The target was a putative membrane protein from Alphaproteobacteria, possibly a single domain of it: MAKSDKQFLSDAIKGDNAEITLGQLAAEKGGSDVVRSFGQTLVTGHRKAKDEATTLAADLEVNVSEGIAGDAQQELEKLQHLAGSEFDKEFVSFMVTDHEKAISEFKEKAGEGNRQVPELAAKTLPTLQKHLELAQSLSGR

Starting antibody Fv, with heavy chain (HC) and light chain (LC) each numbered sequentially: VH: EVQLLESGGGLVQPGGSLRLSCAASGFTLEDSGMSWVRQAPGKGLEWVSAILGGIDTTYYADSVKGRFTISRDNSKNTLYLQMNSLRAEDTAVYYCAKGFFQLEYWGQGTLVTVSS VL: DIQMTQSPSSLSASVGDRVTITCRASQSIGSNLNWYQQKPGKAPKLLIYAASSLQSGVPSRFSGSGSGTDFTLTISSLQPEDFATYYCQQWDFNYGSTFGQGTKVEIK

In silico complex, binder last:
Amino acid sequence: MAKSDKQFLSDAIKGDNAEITLGQLAAEKGGSDVVRSFGQTLVTGHRKAKDEATTLAADLEVNVSEGIAGDAQQELEKLQHLAGSEFDKEFVSFMVTDHEKAISEFKEKAGEGNRQVPELAAKTLPTLQKHLELAQSLSGR
Amino acid sequence: EVQLLESGGGLVQPGGSLRLSCAASGFTLEDSGMSWVRQAPGKGLEWVSAILGGIDTTYYADSVKGRFTISRDNSKNTLYLQMNSLRAEDTAVYYCAKGFFQLEYWGQGTLVTVSS
Amino acid sequence: DIQMTQSPSSLSASVGDRVTITCRASQSIGSNLNWYQQKPGKAPKLLIYAASSLQSGVPSRFSGSGSGTDFTLTISSLQPEDFATYYCQQWDFNYGSTFGQGTKVEIK
Repeated sequence: MAKSDKQFLSDAIKGDNAEITLGQLAAEKGGSDVVRSFGQTLVTGHRKAKDEATTLAADLEVNVSEGIAGDAQQELEKLQHLAGSEFDKEFVSFMVTDHEKAISEFKEKAGEGNRQVPELAAKTLPTLQKHLELAQSLSGR
Repeated sequence: EVQLLESGGGLVQPGGSLRLSCAASGFTLEDSGMSWVRQAPGKGLEWVSAILGGIDTTYYADSVKGRFTISRDNSKNTLYLQMNSLRAEDTAVYYCAKGFFQLEYWGQGTLVTVSS
Repeated sequence: DIQMTQSPSSLSASVGDRVTITCRASQSIGSNLNWYQQKPGKAPKLLIYAASSLQSGVPSRFSGSGSGTDFTLTISSLQPEDFATYYCQQWDFNYGSTFGQGTKVEIK
């Protein structure tokens, strides 16, 4: 079943909260300069995406949460016990899978047509695709 | 270049209030974790508070919970620490630092003295 | 909260000495430990993050080791500019952060 616009916005904002939180951990704790830089890119990109989604949620009277999803919480707990290349490998692997899932969900919503939430989903896709390409470029064999 | 400049310290009576400011330059404060750390005269470092970058999640040491509030004004690229119900044991130099998990850049500190 | 205990609280050493400072956490913190150097009248300076990663611009004579509850800062050959107070800091996403009480390294 397709998500309602309200549920999609709520989930998108939780996803952005998760990406910002994990991105900040990588920006500070990442084992290499490129992973730390990627972490910072995620913080900035997902904050901007969150700002846009939150503005639309306010217009549609959707309450928003500062919480993060349970799988992101589990990843945060795992990452805080890793360092160096082990941190980097786990972080990048998670970001590939996570952005692949997000892109699929945003494409589905964008395909629903001429409403504000589908249009926001379509507008957000290029950023998610850029993040996926960055994560894939950092993925080791 | 990253620079942090604290201000707003001074002498205040117990039970009083004070707001510290930390003007940031060389980075976007909104997207960076930020922390406050204090040091009582002749004593060690004590972490006080932190805020995540990109979202408004905040953390406080037990000694200041309910009395202190960390916040930021992104239009001014400035971090704040609102200190209420001040006590003598809050007397310290207060540092602002860039970072949430690791404190990479520090300001010069501002002295807060809580005395009758 | 998580308490951090540093040892020793102070030490005297000569230029060229190997110096070892330890830090113990009251519960496991994985690798979430940083080391800082502070000189009188100055703000602290980050030396080591994630237990063993050397901060950019910090001389290679500094190294960190340990995980879980027991951590060590080593200065392989003490230099005149290394006389300072050293602090460990843990962080935990759920509890926040705490510092050890500090270790003062003095000239012998």

All structures and outcomes here were computed, and none was measured in the lab.

The first trial, LC W91F, came out ahead in the prediction and became the parent. Trp91 had rested against target Leu25 and Lys29, whereas Phe91 only grazed target Gln80. Elsewhere, HC Ile55 reached target Asn17 and LC Ser31 gained a backbone hydrogen bond to target His81, while HC Asp31 gave up some contact. The smaller ring may have let neighbouring loops settle differently.

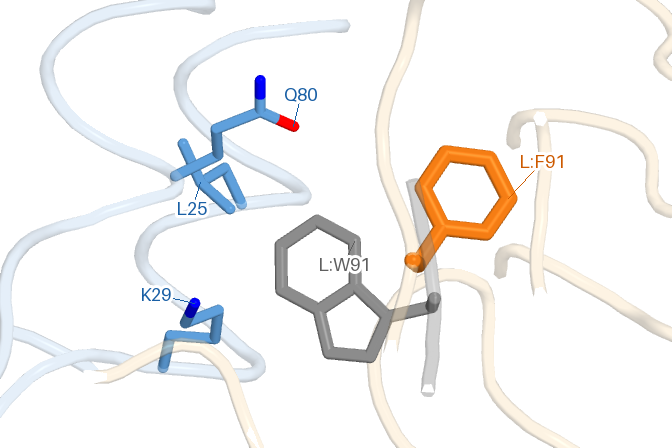
LC W91F, with the old side chain gray, the new one orange, and target Leu25, Lys29 and Gln80 blue. Here and below, any dashes link polar atoms that lie close in one sampled model; a bond that most other predictions lack is treated as absent in the text.

HC D56K left computed binding about level and was not kept. Asp56, in CDR-H2, had sat near the like charge of target Glu66. Lys56 removed that pairing but hardly reached the glutamate, which suggested that charge mattered little here.

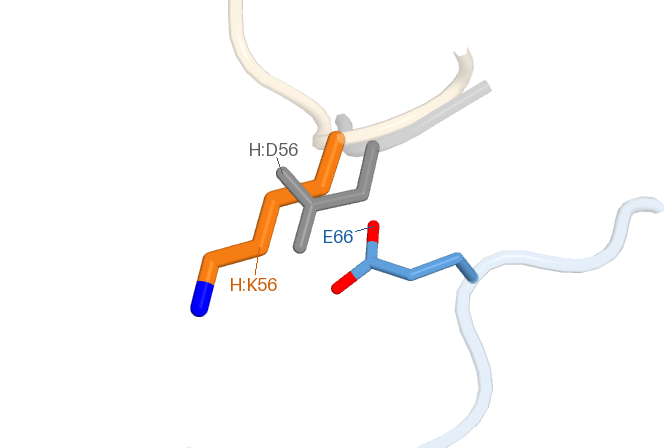
HC D56K beside target Glu66.

LC N32D was predicted to weaken binding sharply and was dropped. Asn32, in CDR-L1, had hydrogen-bonded to target Lys29 and lain against Gln80 and His81. With aspartate, the antibody could not be placed reliably. An acid beside a lysine might look attractive, but this spot may have needed a neutral amide, which can donate hydrogen bonds as well as accept them.

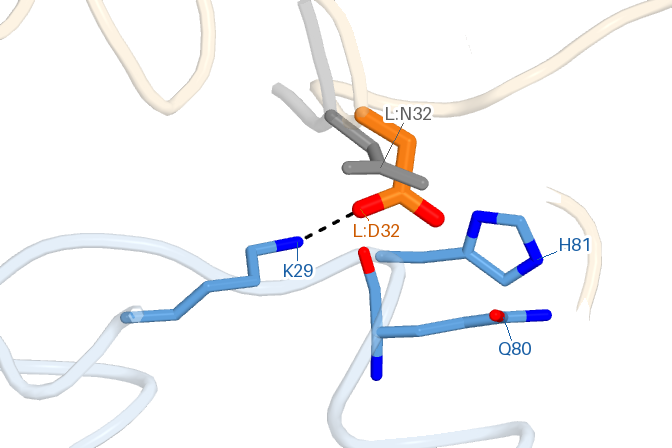
LC N32D with target Lys29, Gln80 and His81.

HC L52Q was expected to enhance affinity and was carried forward. Leu52, in CDR-H2, had leaned on target Thr21, and Gln52 hydrogen-bonded to it instead, plausibly a better match for a hydroxyl-bearing neighbour. HC Asp31 regained contact with target Thr44, although HC Gly33 lost a backbone hydrogen bond to target Gln24 and HC Ile55 left Asn17.

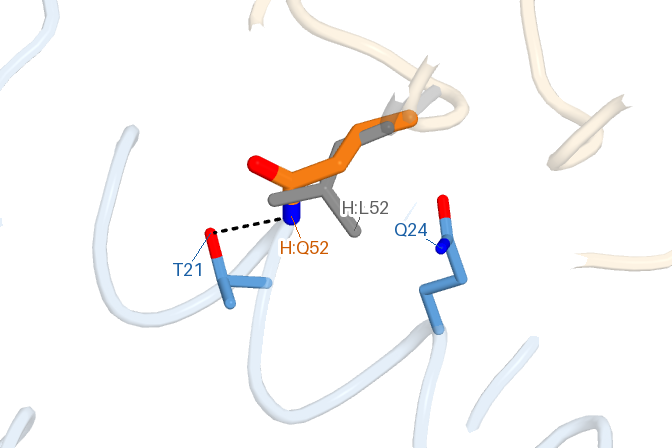
HC L52Q near target Thr21 and Gln24.

With LC A50D, predicted affinity hardly moved, so the parent stayed. Ala50, in CDR-L2, had only brushed target Ala83, while Asp50 formed a salt bridge with target Lys29. Other contacts came and went, including a loss between HC Phe101 and target Gln24. These changes, or the cost of stripping water from the charges, may have cancelled the bridge's benefit.

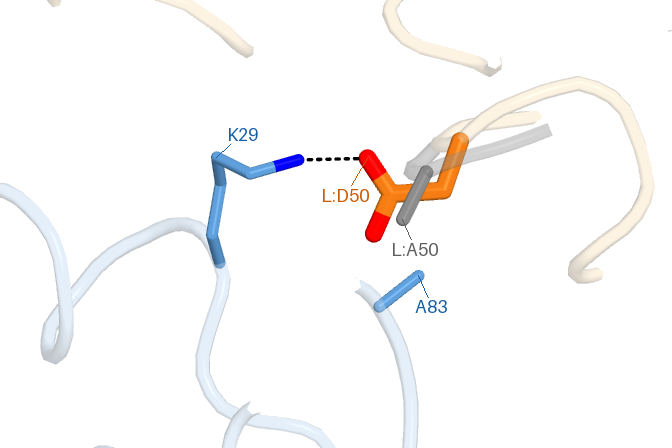
LC A50D with target Lys29 and Ala83.

HC G53V and HC F100L together came out behind in the prediction and were set aside. Gly53 had made a backbone hydrogen bond to target Gln24, which Val53 traded for contact with target Ile20. HC Gln52 also lost its bond to Thr21, and HC Ile55 moved from Ile20 to Asn17. Leu100, in CDR-H3, kept the phenylalanine's contact with Gln24 and backbone bond to target Glu28. The disturbance centred on CDR-H2, though this trial alone could not separate the edits.

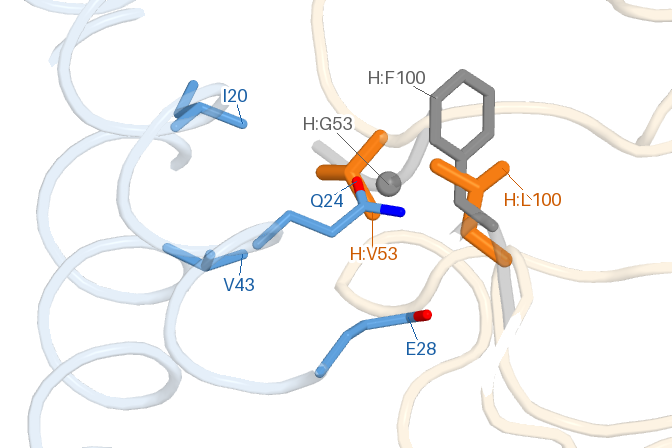
HC G53V and HC F100L among target Ile20, Gln24, Glu28 and Val43.

Computed binding went up with HC E30R and HC F100L, and both entered the parent. Glu30, in CDR-H1, had formed a salt bridge with target Arg47 while lying near the like-charged Asp51. Arg30 reversed this arrangement, bridging to Asp51 and resting against Arg47. Leu100 kept the earlier contacts and also settled against target Glu28. Either edit could have supplied the gain.

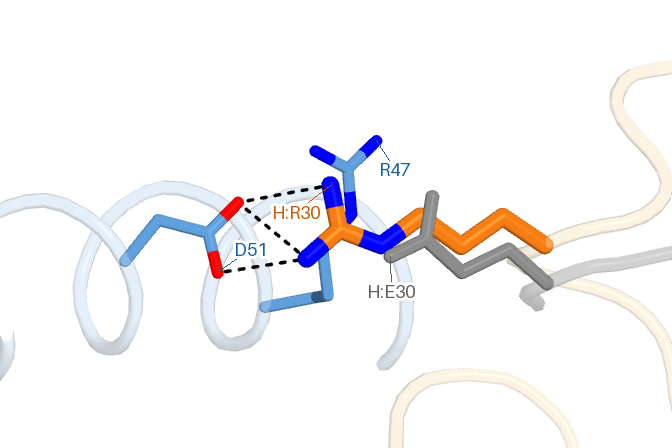
HC E30R beside target Arg47 and Asp51.

HC G33R with LC F93I was expected to reduce affinity greatly, and neither was kept. Gly33 had offered a backbone hydrogen bond to target Gln24. Phe93, in CDR-L3, had nestled against target Gln24, Leu25, Leu76 and Gln80, with a backbone bond to Gln80. The edited antibody had no dependable modelled position. Crowding by arginine, loss of the ring, or both could have been responsible.

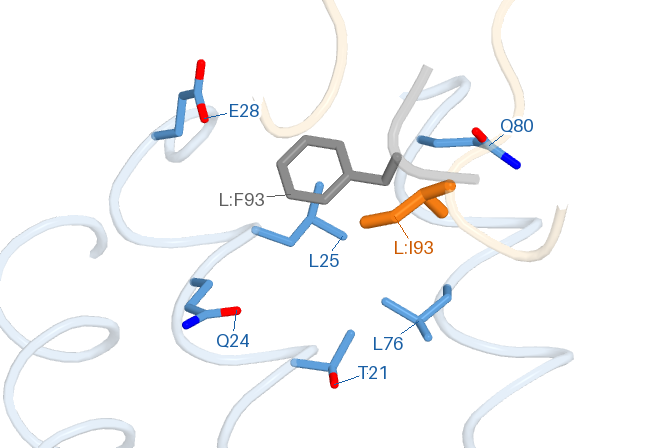
LC F93I with target Thr21, Gln24, Leu25, Glu28, Leu76 and Gln80.

For HC T57Y, computed binding went down, and the edit was discarded. Neither threonine nor tyrosine touched the target consistently from this CDR-H2 position, so the contacts did not explain the result.

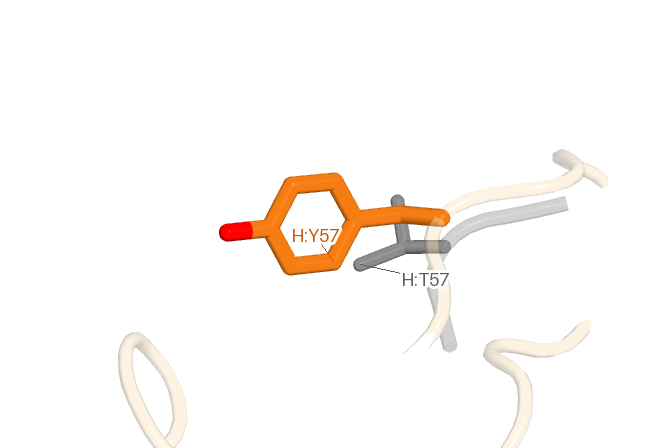
HC T57Y, with no target residue close enough to draw.

LC F93N fell far behind in the prediction and was rejected. Where Phe93 had covered target Gln24, Leu25, Leu76 and Gln80, Asn93 only skimmed Gln80, and the antibody shifted on the target. A small polar side chain was probably a poor partner for the two leucines.

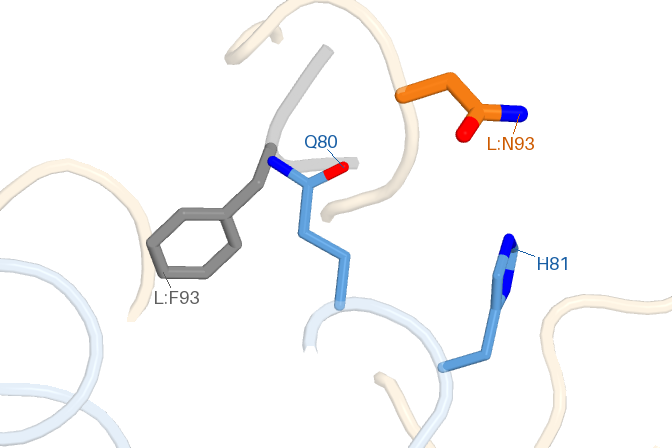
LC F93N near target Gln80 and His81, with the old binder laid onto the new pose.

LC F93W finished about even with the parent in the prediction, so phenylalanine remained. Trp93 covered the same target residues and kept the backbone bond to Gln80, while HC Leu100 lost touch with target Gln24. The patch appeared to accept either aromatic ring without rewarding extra size.

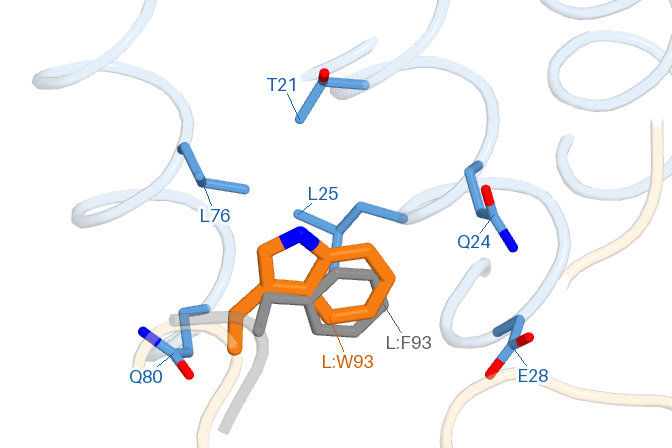
LC F93W with target Thr21, Gln24, Leu25, Glu28, Leu76 and Gln80.

HC L100Y was predicted to weaken binding severely and was not adopted. Tyr100 preserved the backbone bond to target Glu28 but lost leucine's close fit against Gln24 and Glu28. HC Asp31 also lost its backbone bond to target Gln40 and its packing with Thr44. The long, rigid side chain may have fitted badly enough to disturb CDR-H1.

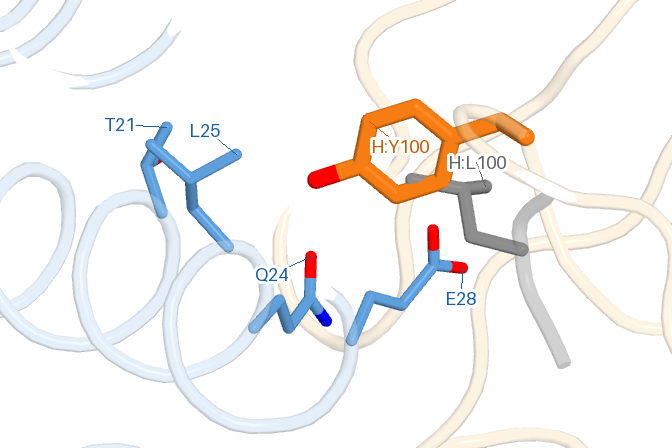
HC L100Y with target Thr21, Gln24, Leu25 and Glu28.

HC L100Q made no clear difference to expected affinity, and leucine stayed. Gln100 also kept the backbone bond to target Glu28 and lost the close fit. LC Ser31 gained hydrogen bonds to target Lys29 and Gln80, while LC Phe93 lost its bond to Gln80. Lost packing alone therefore seemed unlikely to explain the tyrosine result, and ring bulk was the more plausible cause.

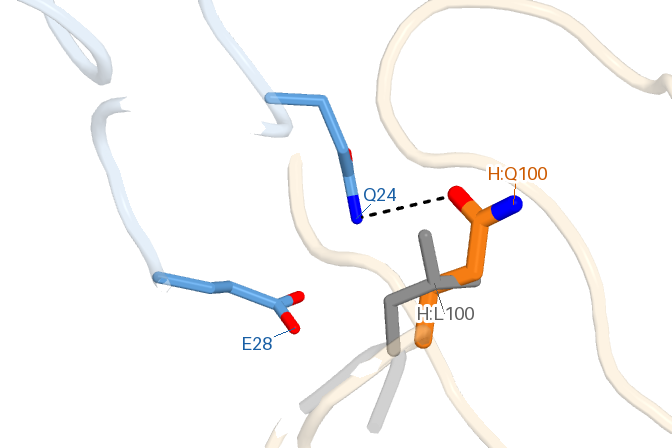
HC L100Q beside target Gln24 and Glu28.

Reverting with HC R30E left computed binding much the same, and the parent was retained. Glu30 gave up arginine's salt bridge to target Asp51 and restored the one to Arg47, so either charge met both an opposite and a like charge. This pointed to F100L as the likelier source of the gain alongside E30R, and to G53V as the likelier cause of the loss in the earlier pair.

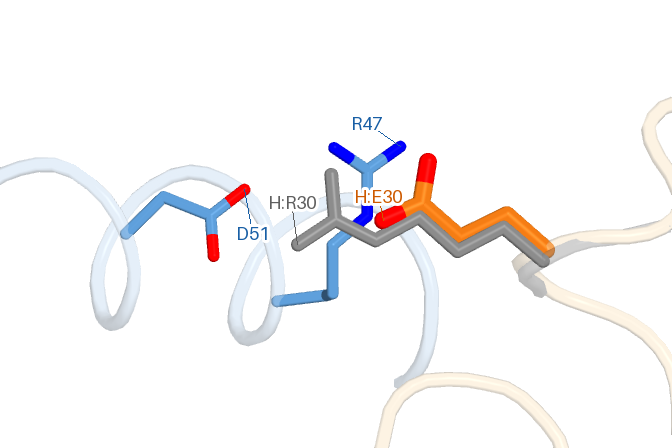
HC R30E beside target Arg47 and Asp51.

The best design carried HC E30R, L52Q and F100L with LC W91F. It came out far ahead of the start in the prediction, with a confidently modelled interface: VH: EVQLLESGGGLVQPGGSLRLSCAASGFTLRDSGMSWVRQAPGKGLEWVSAIQGGIDTTYYADSVKGRFTISRDNSKNTLYLQMNSLRAEDTAVYYCAKGLFQLEYWGQGTLVTVSS VL: DIQMTQSPSSLSASVGDRVTITCRASQSIGSNLNWYQQKPGKAPKLLIYAASSLQSGVPSRFSGSGSGTDFTLTISSLQPEDFATYYCQQFDFNYGSTFGQGTKVEIK

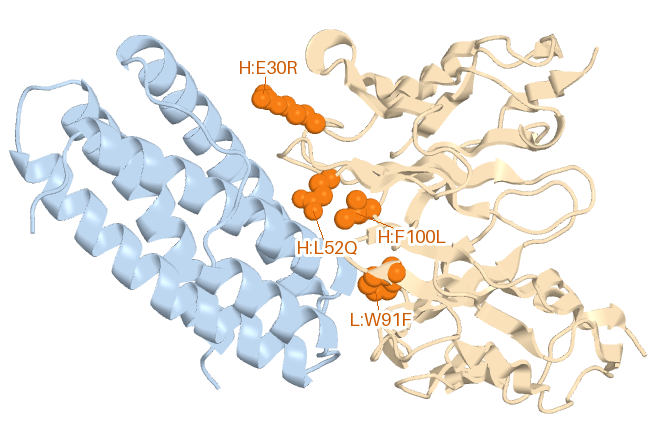
The final complex, with the target pale blue, the binder pale orange and side chains that differ from the start as orange spheres.

On this largely helical site, the predictions favored an aromatic ring at LC 93 over target Leu25 and Leu76, and a neutral Asn at LC 32 bonding to target Lys29 and Gln80. The backbone of HC 100 to 102 held target Glu28, with Leu or Gln suiting position 100. HC Gly33 and Gly53 bonded to target Gln24 through their backbones, HC Asp31 engaged target Gln40, Thr44 and Arg47, and LC Tyr49 met target Arg36. Phe was preferred to Trp at LC 91, and Gln to Leu at HC 52, although the latter's bond to Thr21 was absent from the final model.

The predictions argued against Asp at LC 32, Asn at LC 93 and Tyr at HC 57 or 100. They also hinted against enlarging the two glycines, which were only changed in paired edits. Reversing charge at HC 30 or 56, or adding a salt bridge from LC 50, brought no clear computed gain.